# A nanobody against Burkholderiales lysozyme

Target, a lysozyme from Burkholderiales: MKKSLTFKQKAGGAVLAASATLVGTVATWEGTEYVPYRDIVGVLTVCQGYTGPGIVPGKVYTKAECDQLLVQELTHHGQGVLKCTKVPLNQNQYDALVSFTYNVGVGAYCGSTLVRKLNQGDYTGACNELRRWVYAGGKRVQGLANRREAERSLCLKPMPLPEPAEVA

Starting nanobody, numbered sequentially along the chain: DVQLVESGGGLVQPGGSLRLSCVASGFDVEFYRMGWVRQAPGKGLEWVSEITHFGYTHYADSVKGRFAISRDNAKNTLYLQMNRLKPEDTAVYYCARGEGPRGGYGYAGQGTQVTVSS

Here is the predicted structure of the unmutated complex.
């Protein structure tokens, strides 16, 4: 099978894993609900919005348990990011885009002008697209603007790629 | 253009089964939370089921154990298997695309009528 592999797609290592910084940042932006609740349609939900299997109603979850679930969910979102990203990402770009995608969803990410610019090799233009994602319910939301600027700043932060010996 | 086309509805006796299909175009169902909502005659919309991008499934209490949601990413199609149908399941069924992980759903197409009657 012929596959075009980039360092990130081939490596799959620590660069693709949720960093401690990403976990902490997303937990801060999303908030944490330690006791399961049912959302407006009745879906059992806990921690930073986890709705997968194994939620125990009435249980008080610990920070460590919520962090473990968040790492799992961030890994899933990261896989979605990489499915529609055709260019290499460094850890800062990966973390920023996964944080963004956790908020807006994989479908919105993959269909965005951000991804189109990114796949054309315009990394700076792609990071700057984050500024546009500041609306909820048709209104500009300052909390989203603050989050997007933090994510944009991280996206633009320089970082060299890992040494090739780690991959070879 | 985003389109969703529901099919597979019909008239069925209580206890019977139907499988609804929803063919999507203009986007990949693989990347979205997808769901079914229904509207009984003279009633408001009722959420029925969803499948998340990652494959987690959720059901309204009224259909748990009787309905099963699934999707086929290669065919870009969402399904709802409905078993042990009851008269109160009579409704127009709409498939819908979630807007973000926590957002609401949109409508697509005209839906498909399910009538459960003896």
């Amino acid at each position: 099978m012929k596959k075009s592999l980039t360092f990130k797609q081939k490596a799959g290592g620590a660069v693709l894993a949720a960093s401690a910084t990403l976990v902490g940042t997303v937990a801060t932006w999303e908030g944490t609900e330690y006791v399961p609740y049912r959302d407006i349609v009745g879906v059992l939900t806990v921690c930073q919005g986890y709705t997968g299997p194994g939620i125990v109603p009435g249980k008080v979850y610990t920070k460590a348990e919520c962090d473990q679930l968040l790492v799992q969910e961030l890994t899933h979102h990261g896989q979605g990011v990489l499915k529609c990203t055709k260019v290499p990402l460094n850890q800062n770009q990966y973390d920023a885009l996964v944080s963004f995608t956790y908020n807006v969803g994989v479908g919105a990410y993959c269909g965005s002008t951000l991804v189109r610019k990114l796949n054309q090799g315009d990394y700076t233009g792609a990071c700057n697209e984050l500024r546009r994602w500041v609306y909820a319910g048709g209104k500009r939301v300052q909390g989203l603007a603050n989050r997007r600027e933090a994510e944009r700043s991280l996206c633009l932060k320089p970082m060299p790629l890992p040494e090739p010996a780690e991959v070879a | 253009d985003v389109q969703l086309v529901e099919s597979g509805g019909g008239l069925v006796q209580p206890g019977g089964s139907l499988r609804l299909s929803c063919v999507a175009s203009g986007f990949d169902v693989e990347f979205y939370r997808m769901g079914w909502v229904r509207q009984a005659p003279g009633k408001g919309l009722e959420w029925v089921s969803e499948i998340t991008h990652f494959g987690y499934t959720h059901y309204a209490d009224s259909v748990k154990g009787r309905f099963a949601i699934s999707r086929d990413n290669a065919k870009n199609t969402l399904y709802l298997q409905m078993n042990r149908l009851k008269p109160e399941d009579t409704a127009v069924y709409y498939c819908a695309r979630g807007e973000g992980p926590r957002g609401g759903y949109g409508y697509a197409g005209q839906g498909t009528q399910v009538t459960v009657s003896s």

The structures and outcomes described here are a model's predictions, plausible but never checked by measurement.

## CDR2 and the target surface from Val43 to His77

The first candidate introduced H58V, and binding was predicted to weaken sharply. In the starting design, the binder's His58 lay against target Val43 and Thr51 and hydrogen-bonded to the Thr51 backbone. With valine there, the nanobody could not be placed reliably. A short, branched hydrocarbon has neither the reach nor the polar atoms of an imidazole ring, which probably accounted for the loss. The starting design remained the running best.

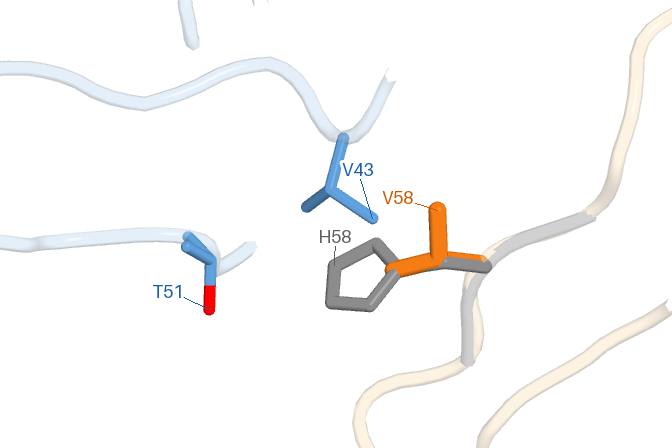
H58V laid onto the earlier design's pose, with the old side chain gray, the new one orange, and target Val43 and Thr51 blue. Throughout, dashed lines are the polar contacts of just the one model drawn; the discussion ignores those that don't recur across predictions.

Once F54S was in the sequence, predicted affinity was higher. The binder's Phe54 had rested on target His76 and His77. Serine kept touching His76 and formed hydrogen bonds to both it and target Glu73. This helical surface is polar, and a small hydroxyl group apparently suited it better than a bulky hydrophobic ring. F54S was carried forward as the running best.

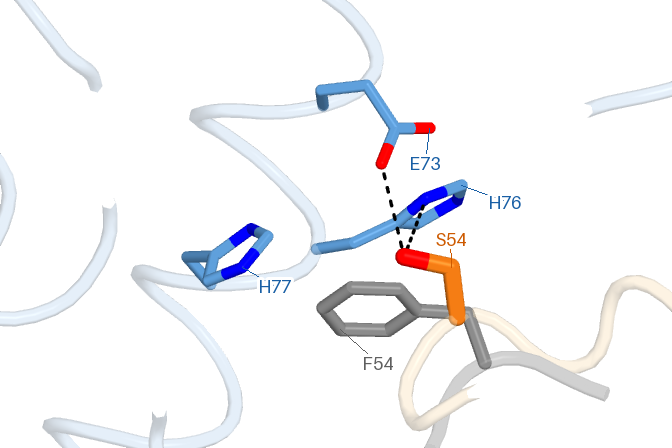
F54S beside target Glu73, His76 and His77.

With T52S/S54Y in place, modelled binding fell steeply. The binder's Thr52 had only grazed target Thr51, whereas Ser54 had bonded to target Glu73 and His76. No dependable complex emerged for this candidate. Tyrosine holds its hydroxyl much farther from the backbone than serine does, so it may have been unable to make the same bonds, but its effect could not be separated from that of T52S.

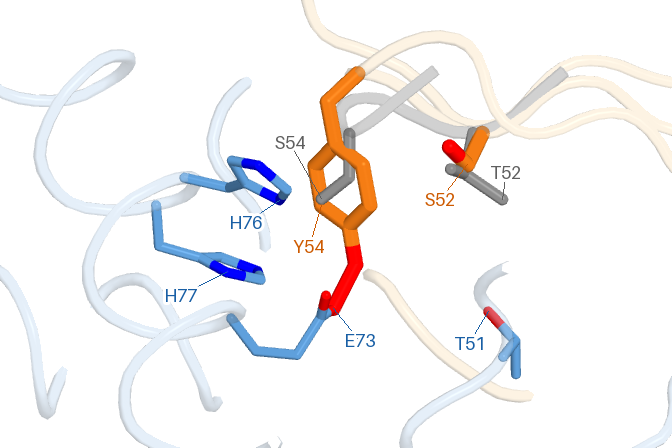
T52S/S54Y with target Thr51, Glu73, His76 and His77.

Against the target, the E50R candidate was predicted to perform far worse than the running best. The binder's Glu50 had made only glancing contact with target Val43, too little to explain why the arginine version had no convincing bound orientation. A longer side chain of opposite charge may have disturbed the neighboring binder residues.

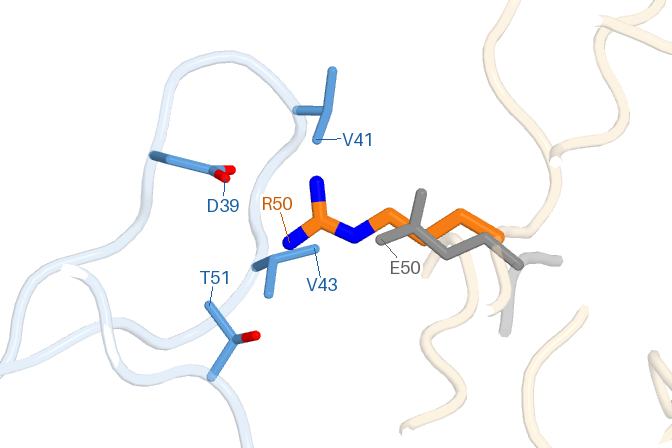
E50R near target Asp39, Val41, Val43 and Thr51.

## Binder Pro101 and Ser54

When P101I was introduced, binding was expected to weaken. The binder's Pro101 had sat against target Val104 and Gly105, and isoleucine met target Tyr102 instead. Elsewhere, the binder's Phe31 lost its contact with target Cys84. Proline restricts the backbone, so replacing it may have altered both the local conformation and the seating of the nanobody.

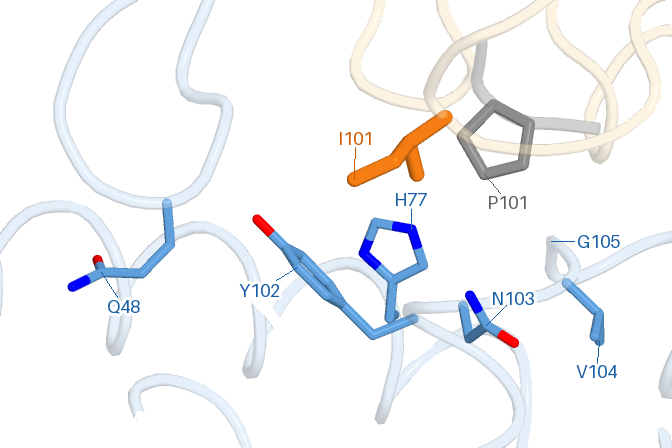
P101I among target His77, Tyr102, Val104 and Gly105.

Once S54G was in the sequence, computed affinity was lower. Glycine made no lasting contact with the target, giving up serine's hydrogen bonds to Glu73 and His76. This suggested that the benefit of serine owed something to its hydroxyl, beyond its small size, although glycine's flexibility could also have contributed.

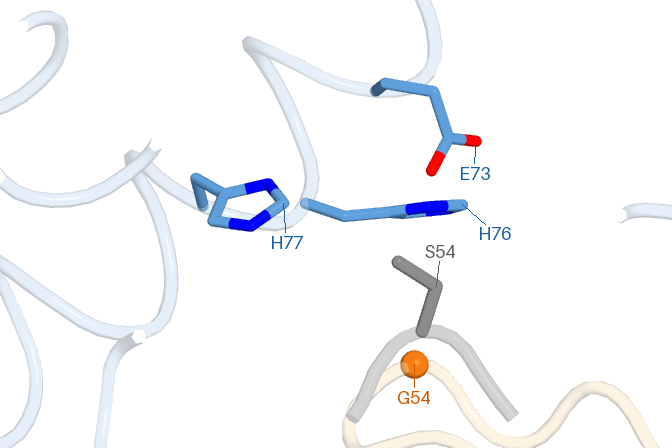
S54G next to target Glu73, His76 and His77.

With D28T/S54F in place, predicted binding fell. Binder position 28 had no persistent partner as either aspartate or threonine. The restored Phe54 again leaned on target His76 and His77, without serine's hydrogen bonds. The binder's Arg102 gained contact with target Tyr102, but its Phe31 and Tyr56 lost their packing against target Cys84 and Glu73, respectively. The result agreed with the earlier comparison of serine and phenylalanine, though D28T was not tested alone. The running best still carried only F54S.

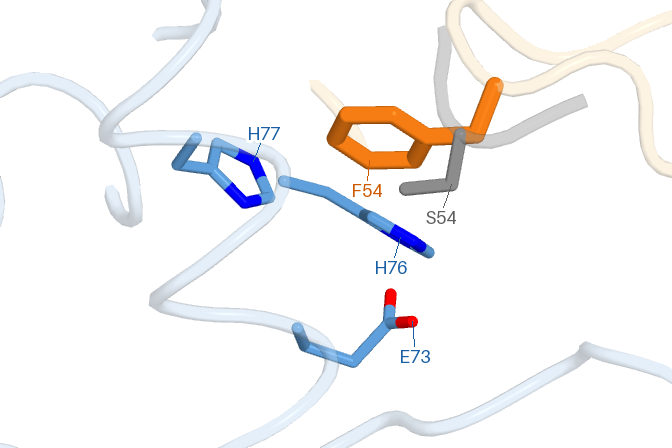
S54F with target Glu73, His76 and His77.

## The rings at binder positions 31, 58 and 101

The F31V/P101L candidate performed far worse than the running best in the predictions. In CDR1, Phe31 had nestled among target Lys83, Cys84, Val106 and Cys110. Valine kept the backbone-to-backbone hydrogen bond to target Gly107 and touched Val106, Gly107 and Cys110, but no longer reached Lys83 or Cys84. The binder's Leu101 merely brushed target His77, Tyr102, Asn103 and Gly105, in place of proline's closer fit. Both sites seemed to have loosened, and neither could be blamed alone.

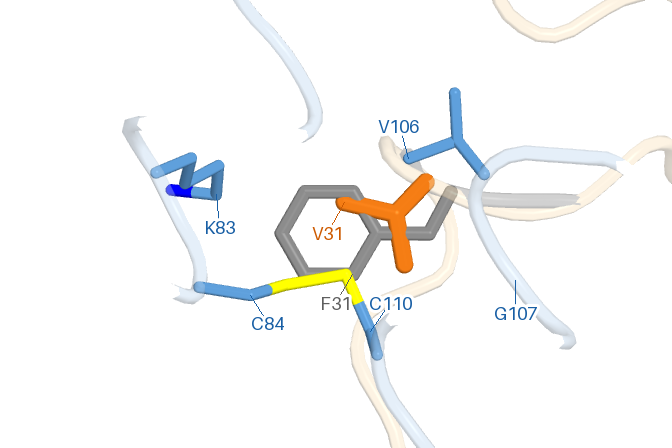
F31V among target Lys83, Cys84, Val106, Gly107 and Cys110.

When F31D/H58Y was introduced, binding was predicted to weaken greatly. The model found no trustworthy arrangement of the complex, so only the old contacts offered clues. Aspartate put a charge where Phe31 had covered a largely nonpolar target patch, and tyrosine replaced the histidine that had bonded to the backbone of target Thr51. Either could have been costly.

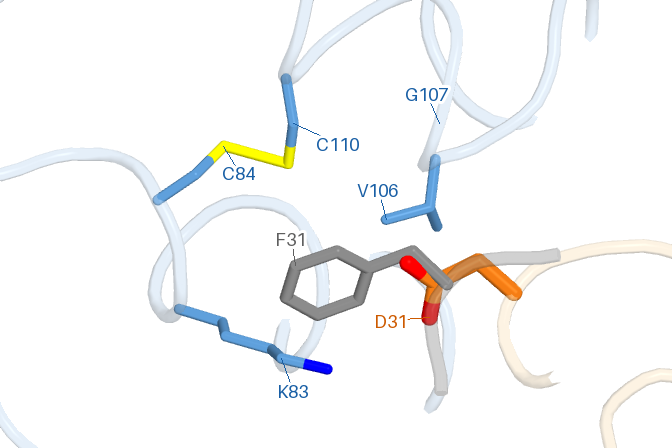
F31D with target Lys83, Cys84, Val106, Gly107 and Cys110.

Once H58Y alone was in the sequence, expected affinity was again much lower. The binding geometry was uncertain even with Phe31 intact, so this mutation sufficed for a large loss and the cost of F31D stayed unknown. Neither the smaller valine nor the larger tyrosine had substituted for His58, suggesting that the site at target Val43 and Thr51 depended on histidine's particular size and hydrogen-bonding geometry.

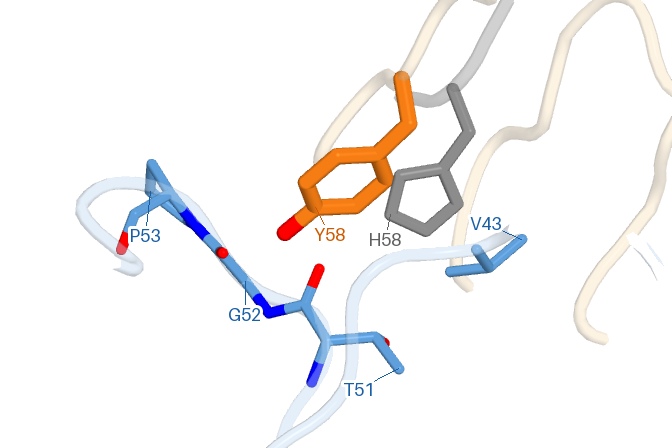
H58Y beside target Val43, Thr51, Gly52 and Pro53.

With P101F in place, modelled binding fell. The new ring lay against target His77 and Tyr102 rather than Val104 and Gly105, and the binder's Phe31 again lost touch with target Cys84. The resemblance to P101I suggested that extra hydrophobic bulk did not make up for proline's compact shape. The F54S design remained the running best.

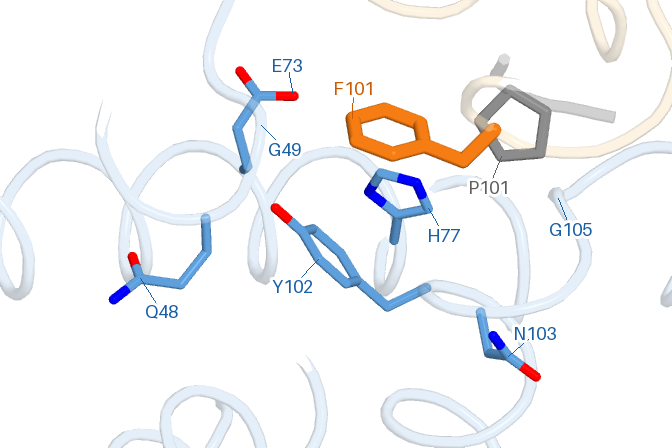
P101F near target His77, Tyr102, Asn103 and Gly105.

## Binder positions 53 and 32, facing target Gly80 and Gly107

Against the target, the H53Y candidate was predicted to outperform the running best. The binder's His53 had hydrogen-bonded to the backbone of target His76 and touched Val106. Tyrosine preserved both interactions, added a hydrogen bond to the backbone of target Gly80, and settled against His76 and His77. Its longer aromatic side chain appeared to fill the space along this helix while still offering a polar tip. H53Y joined F54S in the running best.

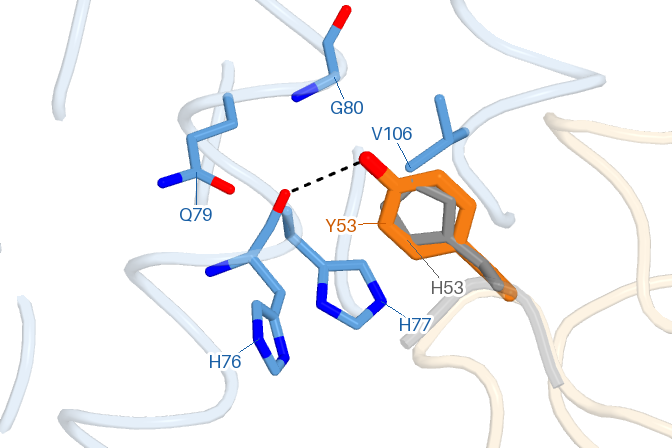
H53Y with target His76, His77, Gln79, Gly80 and Val106.

When Y32G was introduced into that design, computed binding weakened. The binder's Tyr32 had covered target Gly107 and hydrogen-bonded to its backbone, whereas glycine held no stable contact. A glycine on the target leaves the main chain accessible to a flat ring, and removing that ring probably left this surface unused.

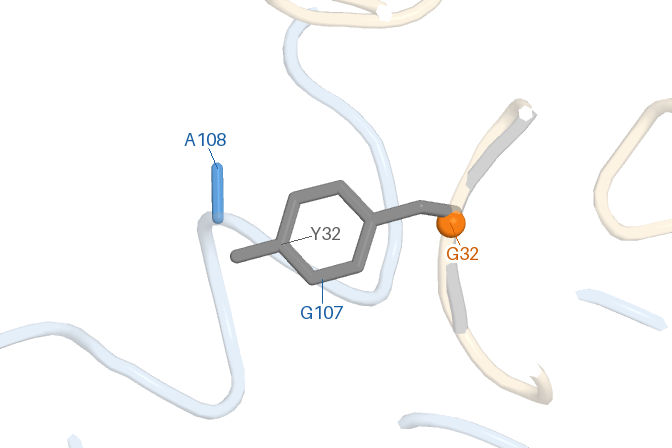
Y32G opposite target Gly107 and Ala108.

Once Y32W/G106D was in the sequence, predicted affinity was higher. The binder's Trp32 gave up tyrosine's hydrogen bond but spread across both target Gly107 and Ala108. Binder position 106 made no sustained target contact as glycine or aspartate. The broader ring was the more visible explanation, but an indirect effect of Asp106 on conformation or charge could not be excluded. Both mutations entered the running best.

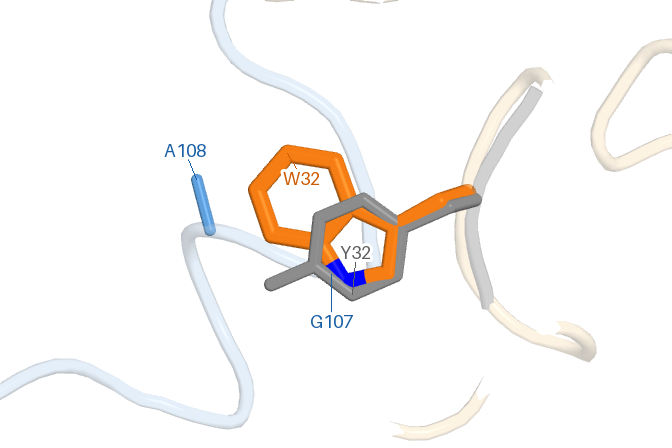
Y32W opposite target Gly107 and Ala108.

With F31L/W32A in place, expected binding fell. The binder's Leu31 retained the main-chain hydrogen bond to target Gly107 and the contact with Cys110, but lost Lys83, Cys84 and Val106. Ala32 kept none of tryptophan's hold on target Gly107 and Ala108. Shrinking both CDR1 side chains presumably buried less surface, although their separate costs were unresolved.

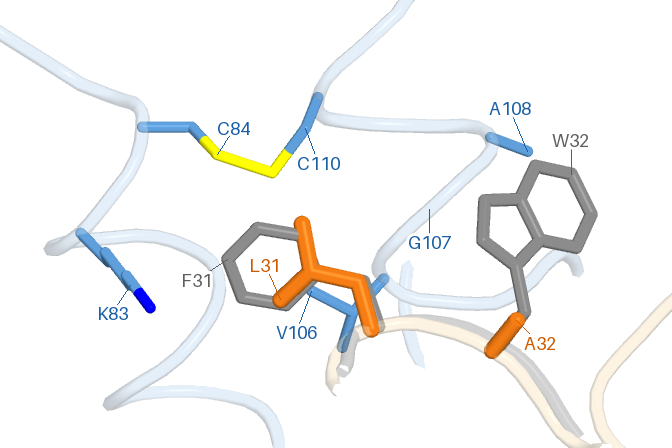
F31L/W32A with target Lys83, Cys84, Val106, Gly107, Ala108 and Cys110.

Against the target, the W32M/Y53M candidate was computed to perform far worse than the running best. The binder's Trp32 had covered target Gly107 and Ala108, and its Tyr53 had bonded to the target backbone at His76 and Gly80. With methionine at both positions, no credible binding mode remained. This flexible side chain lacks a flat face and a hydroxyl, which may explain the loss, but neither mutation was tried separately. Both were discarded.

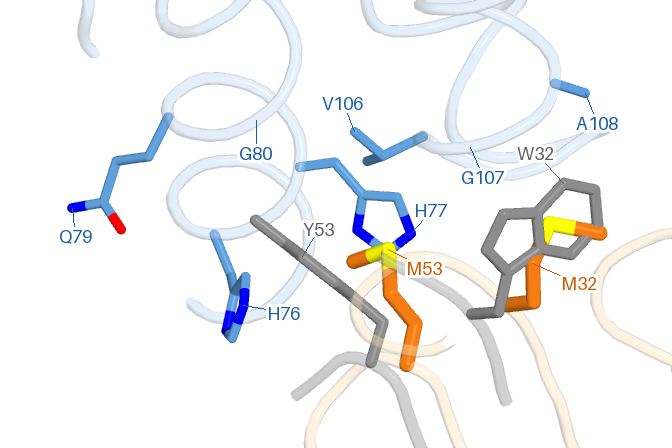
W32M/Y53M with target His76, His77, Gly80, Val106, Gly107 and Ala108.

## The whole interface

The best design overall was Y32W/H53Y/F54S/G106D, predicted to bind far better than the starting nanobody.

Its sequence: DVQLVESGGGLVQPGGSLRLSCVASGFDVEFWRMGWVRQAPGKGLEWVSEITYSGYTHYADSVKGRFAISRDNAKNTLYLQMNRLKPEDTAVYYCARGEGPRGGYDYAGQGTQVTVSS

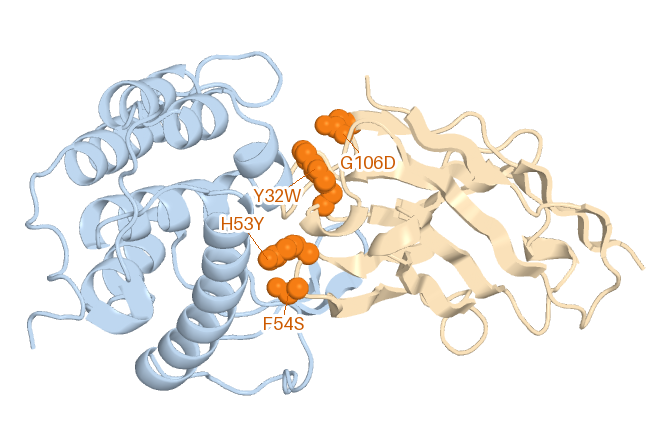
The final complex, with the target pale blue, the binder pale orange, and side chains that differ from the start as orange spheres.

In CDR1, the predictions favored broad aromatic side chains: Phe31 against target Lys83, Cys84, Val106 and Cys110, and Trp32, selected together with Asp106, over target Gly107 and Ala108. In CDR2, they favored side chains that combined a close fit with hydrogen bonding: Tyr53 reaching the target backbone at His76 and Gly80, a small Ser54 facing target Glu73 and His76, and His58 at target Thr51. Proline was preferred at binder position 101, beside target Asn103, Val104 and Gly105.

Other binder residues supported the modelled interface but were never varied. Glu30 formed a salt bridge with target Lys83, and Trp47 covered target Val41 and Val43. Tyr56 lay along the target loop from Tyr50 to Pro53 and bonded to Gln72 and Glu73. Arg102 paired with the target's own Glu30 and bonded to the backbone of target Tyr102.

The predictions argued against valine or tyrosine at binder position 58, arginine at 50, glycine or a bulky ring at 54, and larger hydrophobic residues at 101. Candidates that gave up aromatic rings at 31, 32 or 53 also fared worse, although most of that evidence came from paired mutations.